Client: The target is a TNase-like domain-containing protein from Alphaproteobacteria: MAACSAERDIGPEPVTEIVWFDGDSGAINGVDFRLADVDAPETGPLKSRGGAQCENERARGFAAKKFMMDATSSASIRITQSIGADRYDREIIRIEVNGEDLAQLGVSAGHLAPWPHRGSKALKAKPDWCK

The starting antibody Fv, numbered sequentially along each chain, is: VH: EVQLQESGPSLVKPSQTLSLTCSVTGDSVTSDSWSWIRKFPGNKLEYMGYIHESGNTYYHPSLKSRISITRDTSKNQYYLQLNSVTTEDTATYYCARQTLDYWGQGTSVTVSS VL: DIVLTQSPATLSVTPGDSVSLSCRASQSVNDRLHWYQQKSHESPRLLIKYASTLESGIPSRFSGSGSGTDFTLSINSVETEDFGMYFCQQKFRGPYTFGGGTKLEIK

Predicted starting complex, target first:
């Protein structure tokens, strides 16, 4: 059997289906993922568990989701890093779209914000999308 | 504690639509992701798909043309609809939280003339 | 699709025996391999997640090991309530798949 240590990711296999749940999470071929080291505004109903803190955040969340859908539509997509699973059973990954890092594209477009981590530990506070 | 319970018909005729309901207590259907799994005669399990807390869905490729998973927030329920059934859809159907840590009791469905 | 092959298909033991159940994947699933128990007339119950993590409320006589393609569920000193079906499941790549099961039965 070839080396087992490199087997902990959803890999560079062809991406045949990607579904976005919001601006930083979705599913690839039915496997839930989250983009590493960034945060997106929440799309959930205000005052619900895990929902947006204000209407502007919710609107920005849907805009971020649309950006991700558009950026990955009819594009060359590669998973370039798989860091592991989080407590929600999602693969923490980085994705390239036409050779460019998608998380960075989202940050540059104002739809995502940096939220760096070391393993499972956030290095700074979660971005506030209502300011 | 999260609890799930399936309900629906036990007998469906070929070519009809199988409709099942999962009633959820102890958690909100919009705060988590929810799955349907079935077990065929002979102990073969198949993961059919899920509805994510966002409302987006994923379906097993072999079922994609005839499956639908939806939810109703006001009733705290989610649903399976499987169109154009054949005898090969005879199985015990389970609802479960997407992490598969909580399962319903299962409901037996026979597809027969 | 990733095929999970469980062996043996049936394992007959006496209460107090210790046993190991095998699950082999057709390609690597890293540690995204989970184990379920299903007793007669019951729904499946999650035992082990991520190959080796014991689910809350599961007796410590259950343990899991392995990564990549070769996984083992171990039961130390089988008790009468342990008889039933055991399934492995991968959540590494869609579609998620289950093994064919191992029936643990009384000798």
């Amino acid at each position: 059997m070839a080396a087992c240590s490199a087997e902990r990711d959803i890999g560079p296999e062809p991406v045949t289906e990607i579904v976005w749940f919001d601006g930083d999470s979705g599913a690839i071929n039915g496997v839930d993922f989250r983009l590493a080291d960034v945060d997106a505004p929440e799309t959930g109903p205000l005052k619900s568990r895990g929902g947006a803190q204000c209407e502007n955040e919710r609107a920005r969340g849907f805009a971020a989701k649309k950006f991700m859908m558009d950026a990955t539509s009819s594009a060359s997509i590669r998973i370039t890093q798989s860091i592991g699973a989080d407590r929600y059973d999602r693969e923490i990954i980085r994705i390239e779209v036409n050779g460019e890092d998608l998380a960075q594209l989202g940050v540059s477009a104002g739809h995502l914000a940096p939220w760096p981590h070391r393993g499972s530990k956030a290095l700074k506070a979660k971005p506030d999308w209502c300011k | 504690e999260v609890q799930l319970q399936e309900s629906g018909p036990s007998l469906v005729k070929p070519s009809q639509t199988l409709s099942l309901t999962c009633s959820v207590t102890g958690d909100s259907v919009t705060s988590d992701s929810w799955s349907w799994i079935r077990k065929f005669p002979g102990n073969k399990l198949e993961y059919m798909g899920y509805i994510h807390e966002s409302g987006n869905t994923y379906y097993h490729p072999s079922l994609k043309s005839r499956i639908s998973i939806t939810r109703d927030t006001s009733k705290n329920q989610y649903y399976l609809q499987l169109n154009s059934v054949t005898t090969e859809d005879t199985a015990t159907y389970y609802c479960a939280r997407q992490t598969l840590d909580y399962w319903g009791q299962g409901t037996s469905v026979t597809v027969s003339s | 699709d990733i095929v999970l092959t469980q062996s043996p298909a049936t394992l007959s033991v006496t209460p107090g025996d210790s046993v190991s159940l095998s699950c082999r994947a057709s390609q690597s699933v890293n540690d995204r391999l989970h184990w379920y128990q299903q007793k007669s007339h019951e729904s499946p119950r999650l035992l082990i997640k991520y190959a080796s993590t014991l689910e809350s409320g599961i007796p410590s006589r259950f343990s899991g090991s392995g990564s990549g393609t070769d996984f083992t569920l171990s039961i130390n000193s089988v008790e009468t309530e342990d008889f039933g079906m055991y399934f492995c499941q991968q959540k590494f790549r869609g579609p998620y798949t289950f093994g064919g099961g191992t029936k643990l039965e009384i000798k």

Consultant: All structures and binding outcomes here are computed, and none has been measured.

Client: Are heavy Ser54Pro, heavy Asn56Tyr and light Asp31Ser bad news for binding?

Consultant: Yes, predicted binding suffers. These mutations stiffen and enlarge CDR-H2 and remove a charge from CDR-L1, but neither design has a reliable placement on the target, so contacts cannot explain the drop. The starting design remains our template, the best so far.

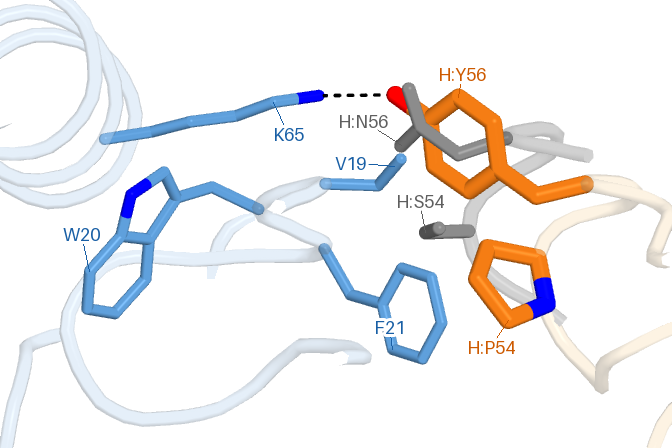
Heavy Asn56Tyr and Ser54Pro near target Val19, Trp20 and Phe21, with old side chains gray, new ones orange and target residues blue. Dashes in these pictures mark polar contacts in a single prediction; the text goes by what most predictions agree on, which may be fewer bonds.

Client: Would a variant with light Asn30Glu and Gly94Ser be preferred over the template?

Consultant: No, the template is predicted to bind better. CDR-L1 gains an acid and CDR-L3 loses a flexible glycine, but the pose stays too uncertain to show why.

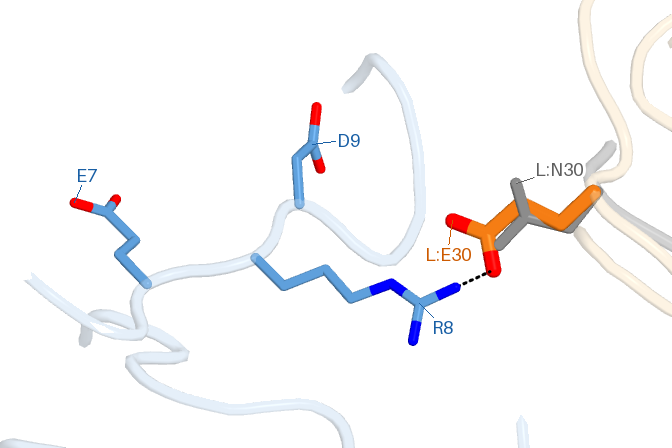
Light Asn30Glu with target Glu7, Arg8 and Asp9.

Client: Say what light Ser28Pro, Lys91Arg and Phe92Leu do to the interaction.

Consultant: They tighten it in the model, and a credible pose appears. In CDR-L3, light Arg91 forms a salt bridge with target Asp89, while light Leu92 grazes target Val31 and Glu91. Light Pro28, in CDR-L1, makes no consistent contact. Arginine's broad, charged tip suits a carboxylate, though this step cannot apportion credit. All three mutations enter the template.

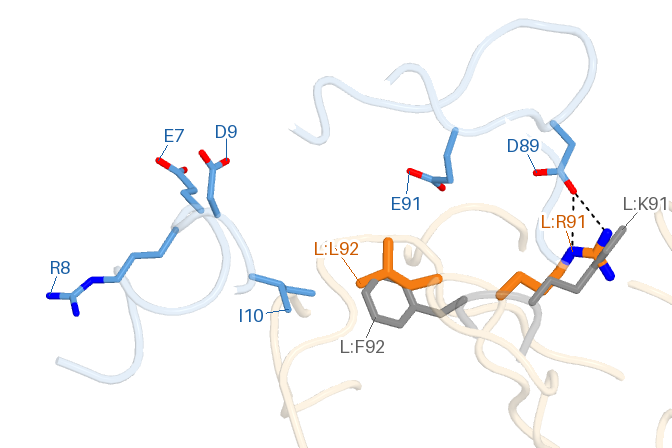
Light Phe92Leu and Lys91Arg with target Ile10, Asp89 and Glu91.

Client: Do heavy Tyr58Thr and Gln98His impair binding?

Consultant: No, predicted binding is left intact. In CDR-H2, heavy Tyr58 rests against target loop residues Asn29 and Gly30; the shorter threonine keeps only Gly30. In CDR-H3, heavy Gln98 just brushes target Asp32 and Asp89, whereas histidine hydrogen-bonds to Asp32. Light Arg32 also shifts from target Gly84 to Ala85 and adds a salt bridge to target Asp89. Gains and losses may cancel, and the template stays.

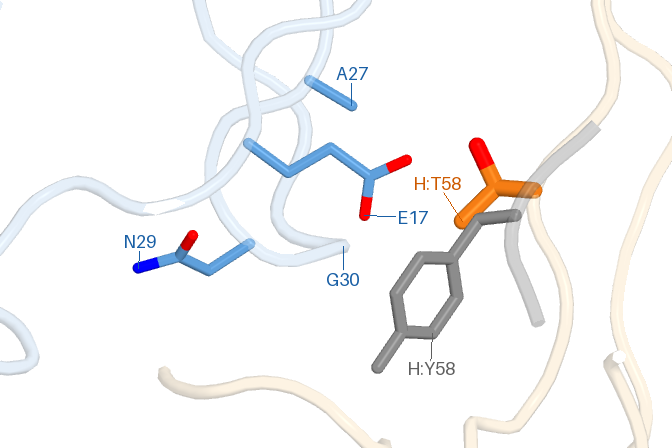
Heavy Tyr58Thr with target Asn29 and Gly30.

Client: Tell me whether heavy Tyr58Ala with light Asn30Leu leaves binding better or worse.

Consultant: Much worse, by prediction, with no dependable pose. Alanine removes the ring covering target Asn29 and Gly30, and leucine puts a greasy group where light Asn30 skims target Arg8. Either could be responsible, so neither is kept.

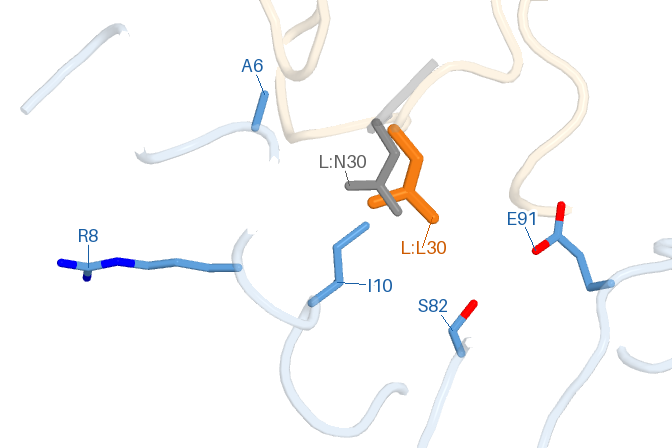
Light Asn30Leu laid onto the earlier design's pose, with target Arg8 and Ile10.

Client: How does a variant with heavy Ser31Ala, heavy Tyr58Arg and light Arg32Lys compare in affinity?

Consultant: Its predicted affinity falls far short of the template's, and its placement is uncertain. Heavy Ser31, in CDR-H1, only grazes target Arg49, but heavy Tyr58 provides packing, and light Arg32, in CDR-L1, lies against target Gly84 and pairs with target Glu91. Lysine keeps the charge with less reach, which may matter, though the effects are entangled.

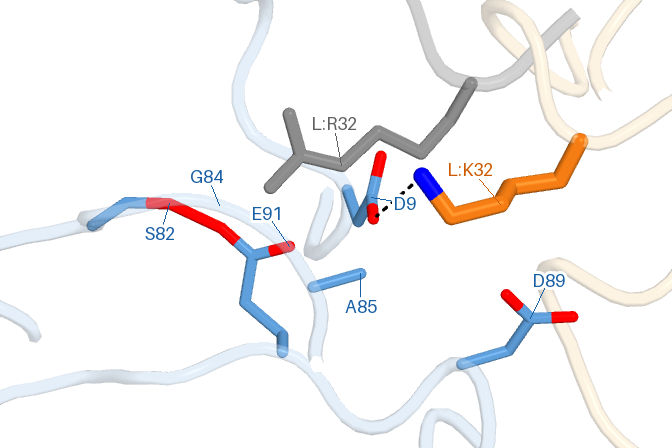
Light Arg32Lys with target Gly84, Asp89 and Glu91.

Client: Is light Arg32Phe alone bad news?

Consultant: Yes, predicted binding suffers badly, and the pose becomes unreliable. A phenyl ring might pack against target Gly84, but it cannot replace the salt bridge to target Glu91. This isolates light Arg32 as important.

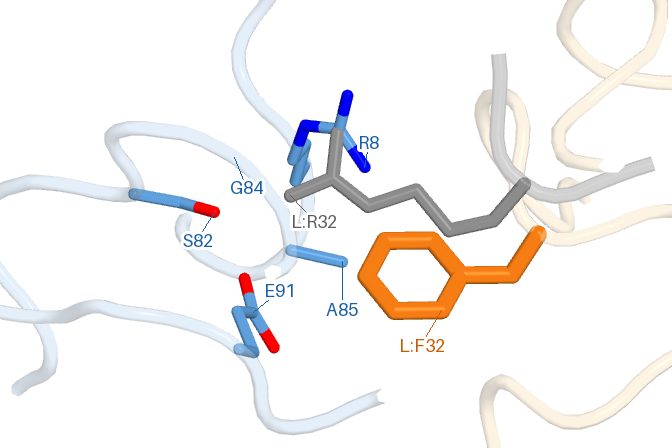
Light Arg32Phe with target Gly84, Ala85 and Glu91.

Client: Would heavy Ser54Leu with light Arg91Lys be preferred over the template?

Consultant: No, the template is expected to bind far better, and the variant has no settled pose. Heavy Ser54 makes only glancing contact with target Phe21, while light Arg91 pairs with target Asp89. Lysine may hold that acid less well, or leucine may crowd the site.

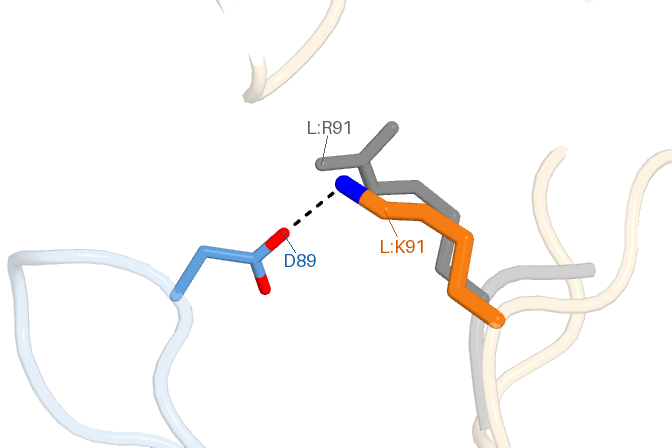
Light Arg91Lys with target Asp89.

Client: What do heavy Tyr50Trp and light Leu92Tyr do to the interaction?

Consultant: Nothing notable; the modelled interaction holds. Heavy Tyr50, in CDR-H2, contacts target Gly30 and hydrogen-bonds to target Asp32. Tryptophan gives up Asp32, but spreads over target Phe21, Ala27 and Gly30 and hydrogen-bonds to the Gly30 backbone. Light Tyr92 presses against target Glu91, which leucine only brushes. The trade looks even, so the template is unchanged.

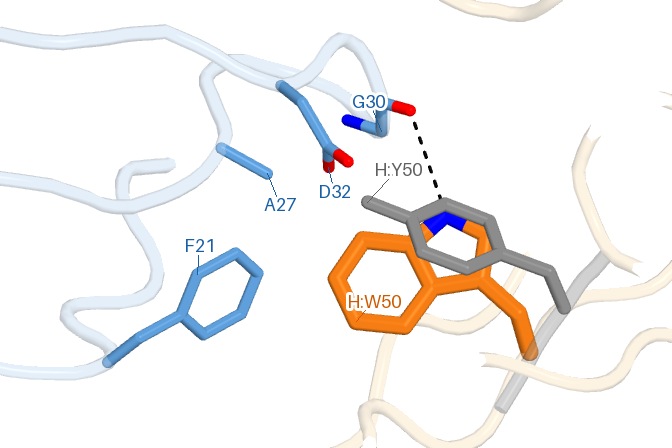
Heavy Tyr50Trp with target Phe21, Ala27, Gly30 and Asp32.

Client: Do light Arg32Ile and Tyr96Phe impair binding?

Consultant: Yes, predicted binding is severely impaired, with no trustworthy pose. Light Tyr96, in CDR-L3, sits against target Val31, and phenylalanine preserves its ring. Isoleucine cannot pair with target Glu91, making it the likelier cause, given the light Arg32Phe result.

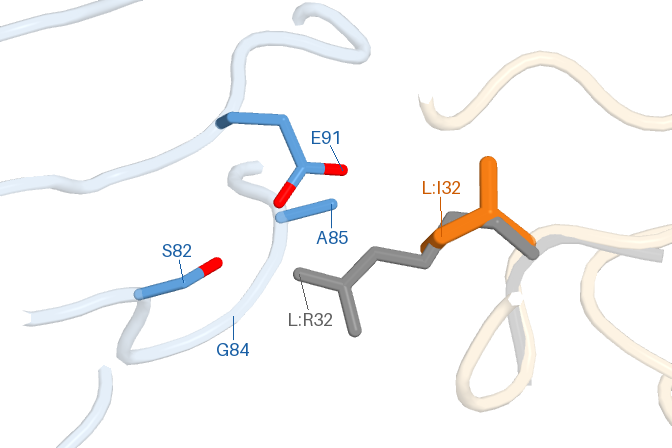
Light Arg32Ile laid onto the earlier design's pose, with target Gly84 and Glu91.

Client: Do heavy Tyr50Asn, heavy Tyr58Arg and light Arg93Leu leave binding better or worse?

Consultant: Far worse in the prediction, and the placement becomes doubtful. The heavy chain loses the rings lying along target Asn29, Gly30 and Asp32, while CDR-L3 loses an arginine resting on target Ile10. Lost aromatic packing is a plausible cause, but it is not isolated.

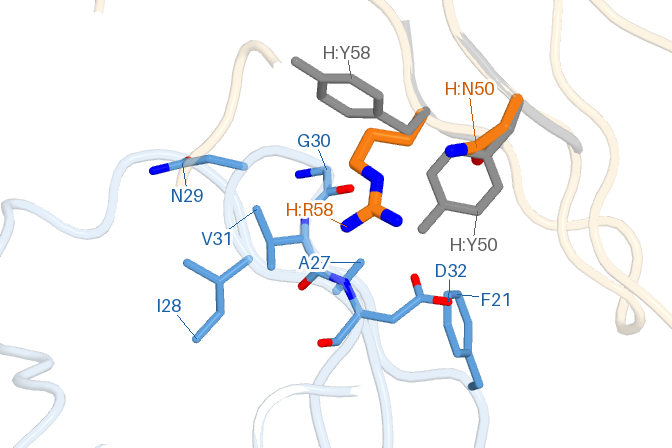
Heavy Tyr58Arg and Tyr50Asn laid onto the earlier design's pose, with target Asn29, Gly30 and Asp32.

Client: How does heavy Thr99Arg with light Gly94Ala compare with the template?

Consultant: It falls short in predicted affinity and lacks a reliable pose. Heavy Thr99, in CDR-H3, lightly touches target Asp89, and light Gly94 skims target Asn29 and Val31. Arginine near an acid sounds attractive, but light Arg91 already engages it, and either larger side chain may lack room.

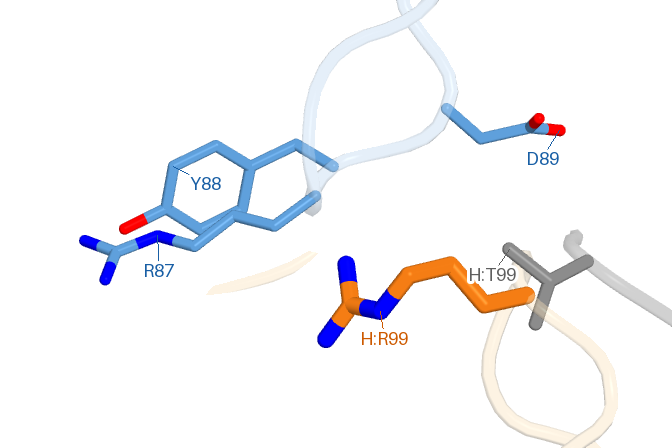
Heavy Thr99Arg with target Arg87, Tyr88 and Asp89.

Client: Are heavy Ser31Arg and light Tyr96Leu bad news?

Consultant: No, good news: predicted binding rises. Heavy Arg31 packs against target Arg49, which serine merely grazes, although this brings like charges together. Light Leu96 only brushes target Gly30 and Val31, where tyrosine rests firmly on Val31. These contacts do not readily explain the gain. Both mutations join the template.

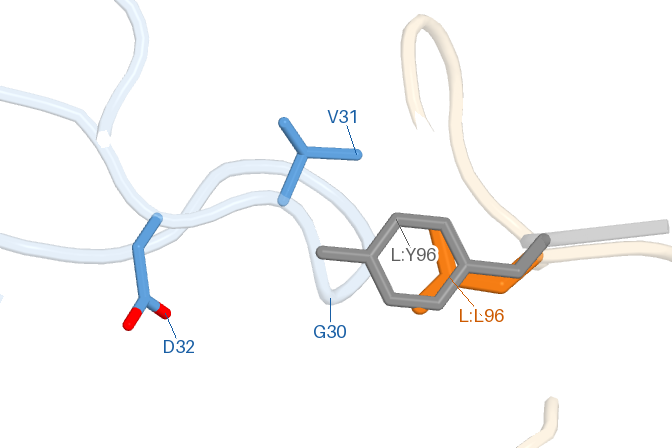
Light Tyr96Leu with target Gly30, Val31 and Asp32.

Client: Would light Arg32Tyr be preferred over this template?

Consultant: No, the template is predicted to bind much better, and the variant has no convincing pose. Light Arg32 here pairs with target Glu91, and lies against target Gly84, hydrogen-bonding to its backbone. Tyrosine can donate a hydrogen bond but lacks the charge, so arginine's particular combination of charge and reach seems to matter.

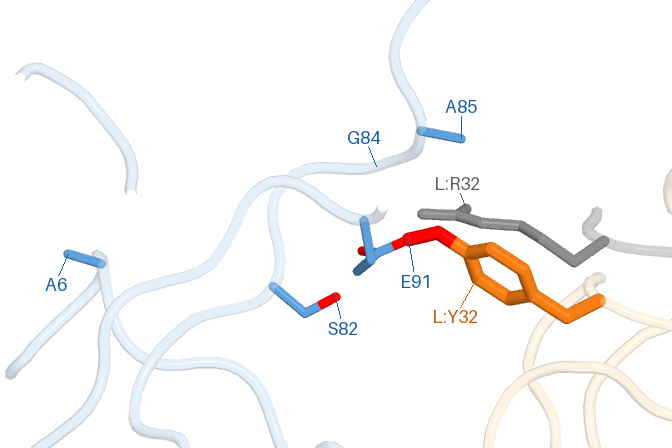
Light Arg32Tyr with target Gly84, Ala85 and Glu91.

Client: Say what light Leu92Phe does to the interaction.

Consultant: It greatly tightens the modelled interaction. Leucine only skims target Ile10, Val31 and Glu91, whereas the broader ring packs against target Ile10, Ser82 and Glu91, apparently filling the space better. Light Arg32 leaves target Gly84 and gains a salt bridge to target Asp89, and light Arg93 gains a hydrogen bond to target Ser82. This restores the starting residue, so its benefit seems to depend on the other retained mutations. It enters the template.

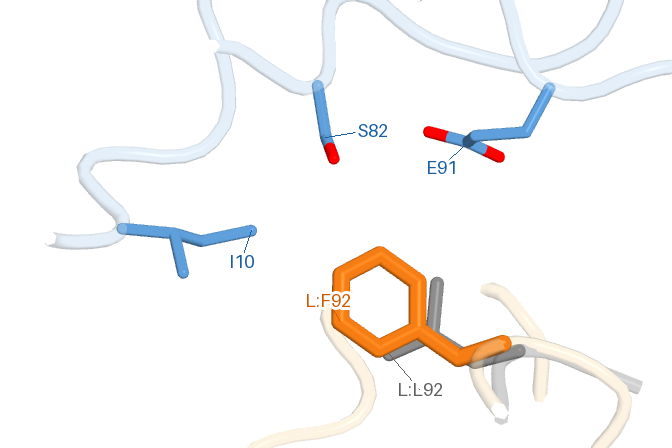
Light Leu92Phe with target Ile10, Ser82 and Glu91.

Client: Do heavy Gln98Ser, light Tyr50Phe and light Arg91Gly impair binding?

Consultant: Yes, predicted binding drops sharply, though a pose remains. Heavy Ser98 loses glutamine's faint contact with target Asp32. In CDR-L2, light Tyr50 packs against target Ala85 and hydrogen-bonds to target Asp89; phenylalanine, lacking the hydroxyl, merely rests on Asp89. Light Gly91 gives up the salt bridge to that acid and just grazes target Val31.

Light Arg32 and heavy Thr99 also let go of target Asp89, and light Phe92 leaves target Ile10. Heavy Tyr58 gains a hydrogen bond to the target Asn29 backbone, but dismantling the network around Asp89 probably outweighs it. The template stays.

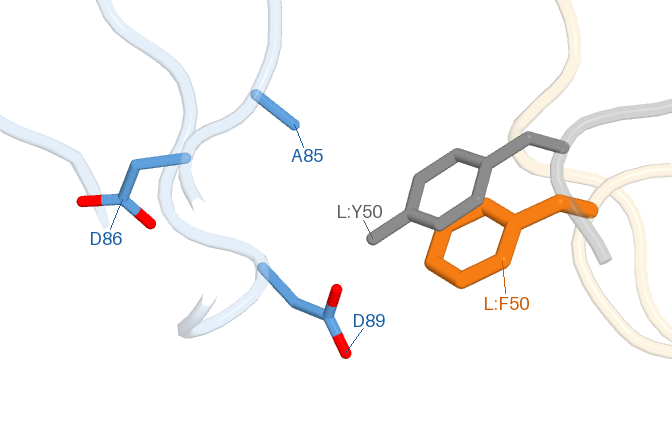
Light Tyr50Phe with target Ala85, Asp86 and Asp89.

Client: Which design is best overall?

Consultant: The one carrying heavy Ser31Arg and light Ser28Pro, Lys91Arg and Tyr96Leu, with light Phe92 restored. It has a confidently modelled interface and is predicted to bind far better than the start.

Its sequence is: VH: EVQLQESGPSLVKPSQTLSLTCSVTGDSVTRDSWSWIRKFPGNKLEYMGYIHESGNTYYHPSLKSRISITRDTSKNQYYLQLNSVTTEDTATYYCARQTLDYWGQGTSVTVSS VL: DIVLTQSPATLSVTPGDSVSLSCRASQPVNDRLHWYQQKSHESPRLLIKYASTLESGIPSRFSGSGSGTDFTLSINSVETEDFGMYFCQQRFRGPLTFGGGTKLEIK

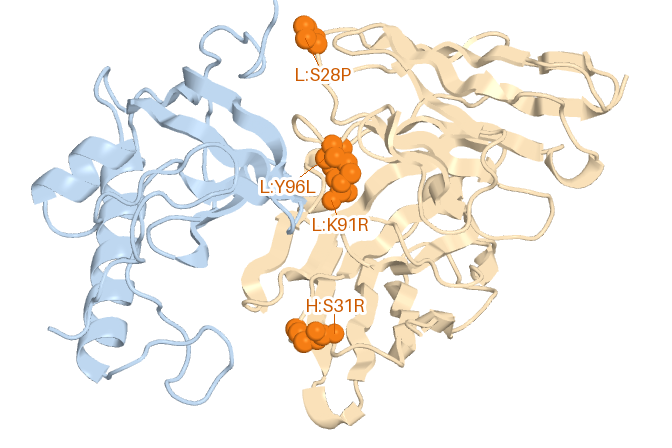
The final complex, target pale blue and binder pale orange, with side chains that differ from the start as orange spheres.

Client: What does this target want from a binder?

Consultant: The predictions favor arginines facing its acidic strand: light Arg32 pairing with target Asp89 and Glu91, and light Arg91 with Asp89, supported by light Tyr50's hydroxyl and heavy Thr99. Beside them, they favor phenylalanine over leucine at light 92, against target Ile10, Ser82 and Glu91. Light Arg32 and Phe92 have the clearest evidence, from single mutations.

Around that core, light Asp31 pairs with target Arg8, light Arg93 with target Glu13, and heavy His52 and Asn56 cover target Phe21. Heavy Tyr50 and Tyr58 lie along the target's Gly30 loop; tryptophan at heavy 50 and threonine at heavy 58 are each tolerated alongside another mutation.

The predictions argue against replacing light Arg32 or stripping polar partners from target Asp89. Lysine for either core arginine, alanine or arginine at heavy 58, and arginine at heavy 99 also look risky, though each appears only in combination.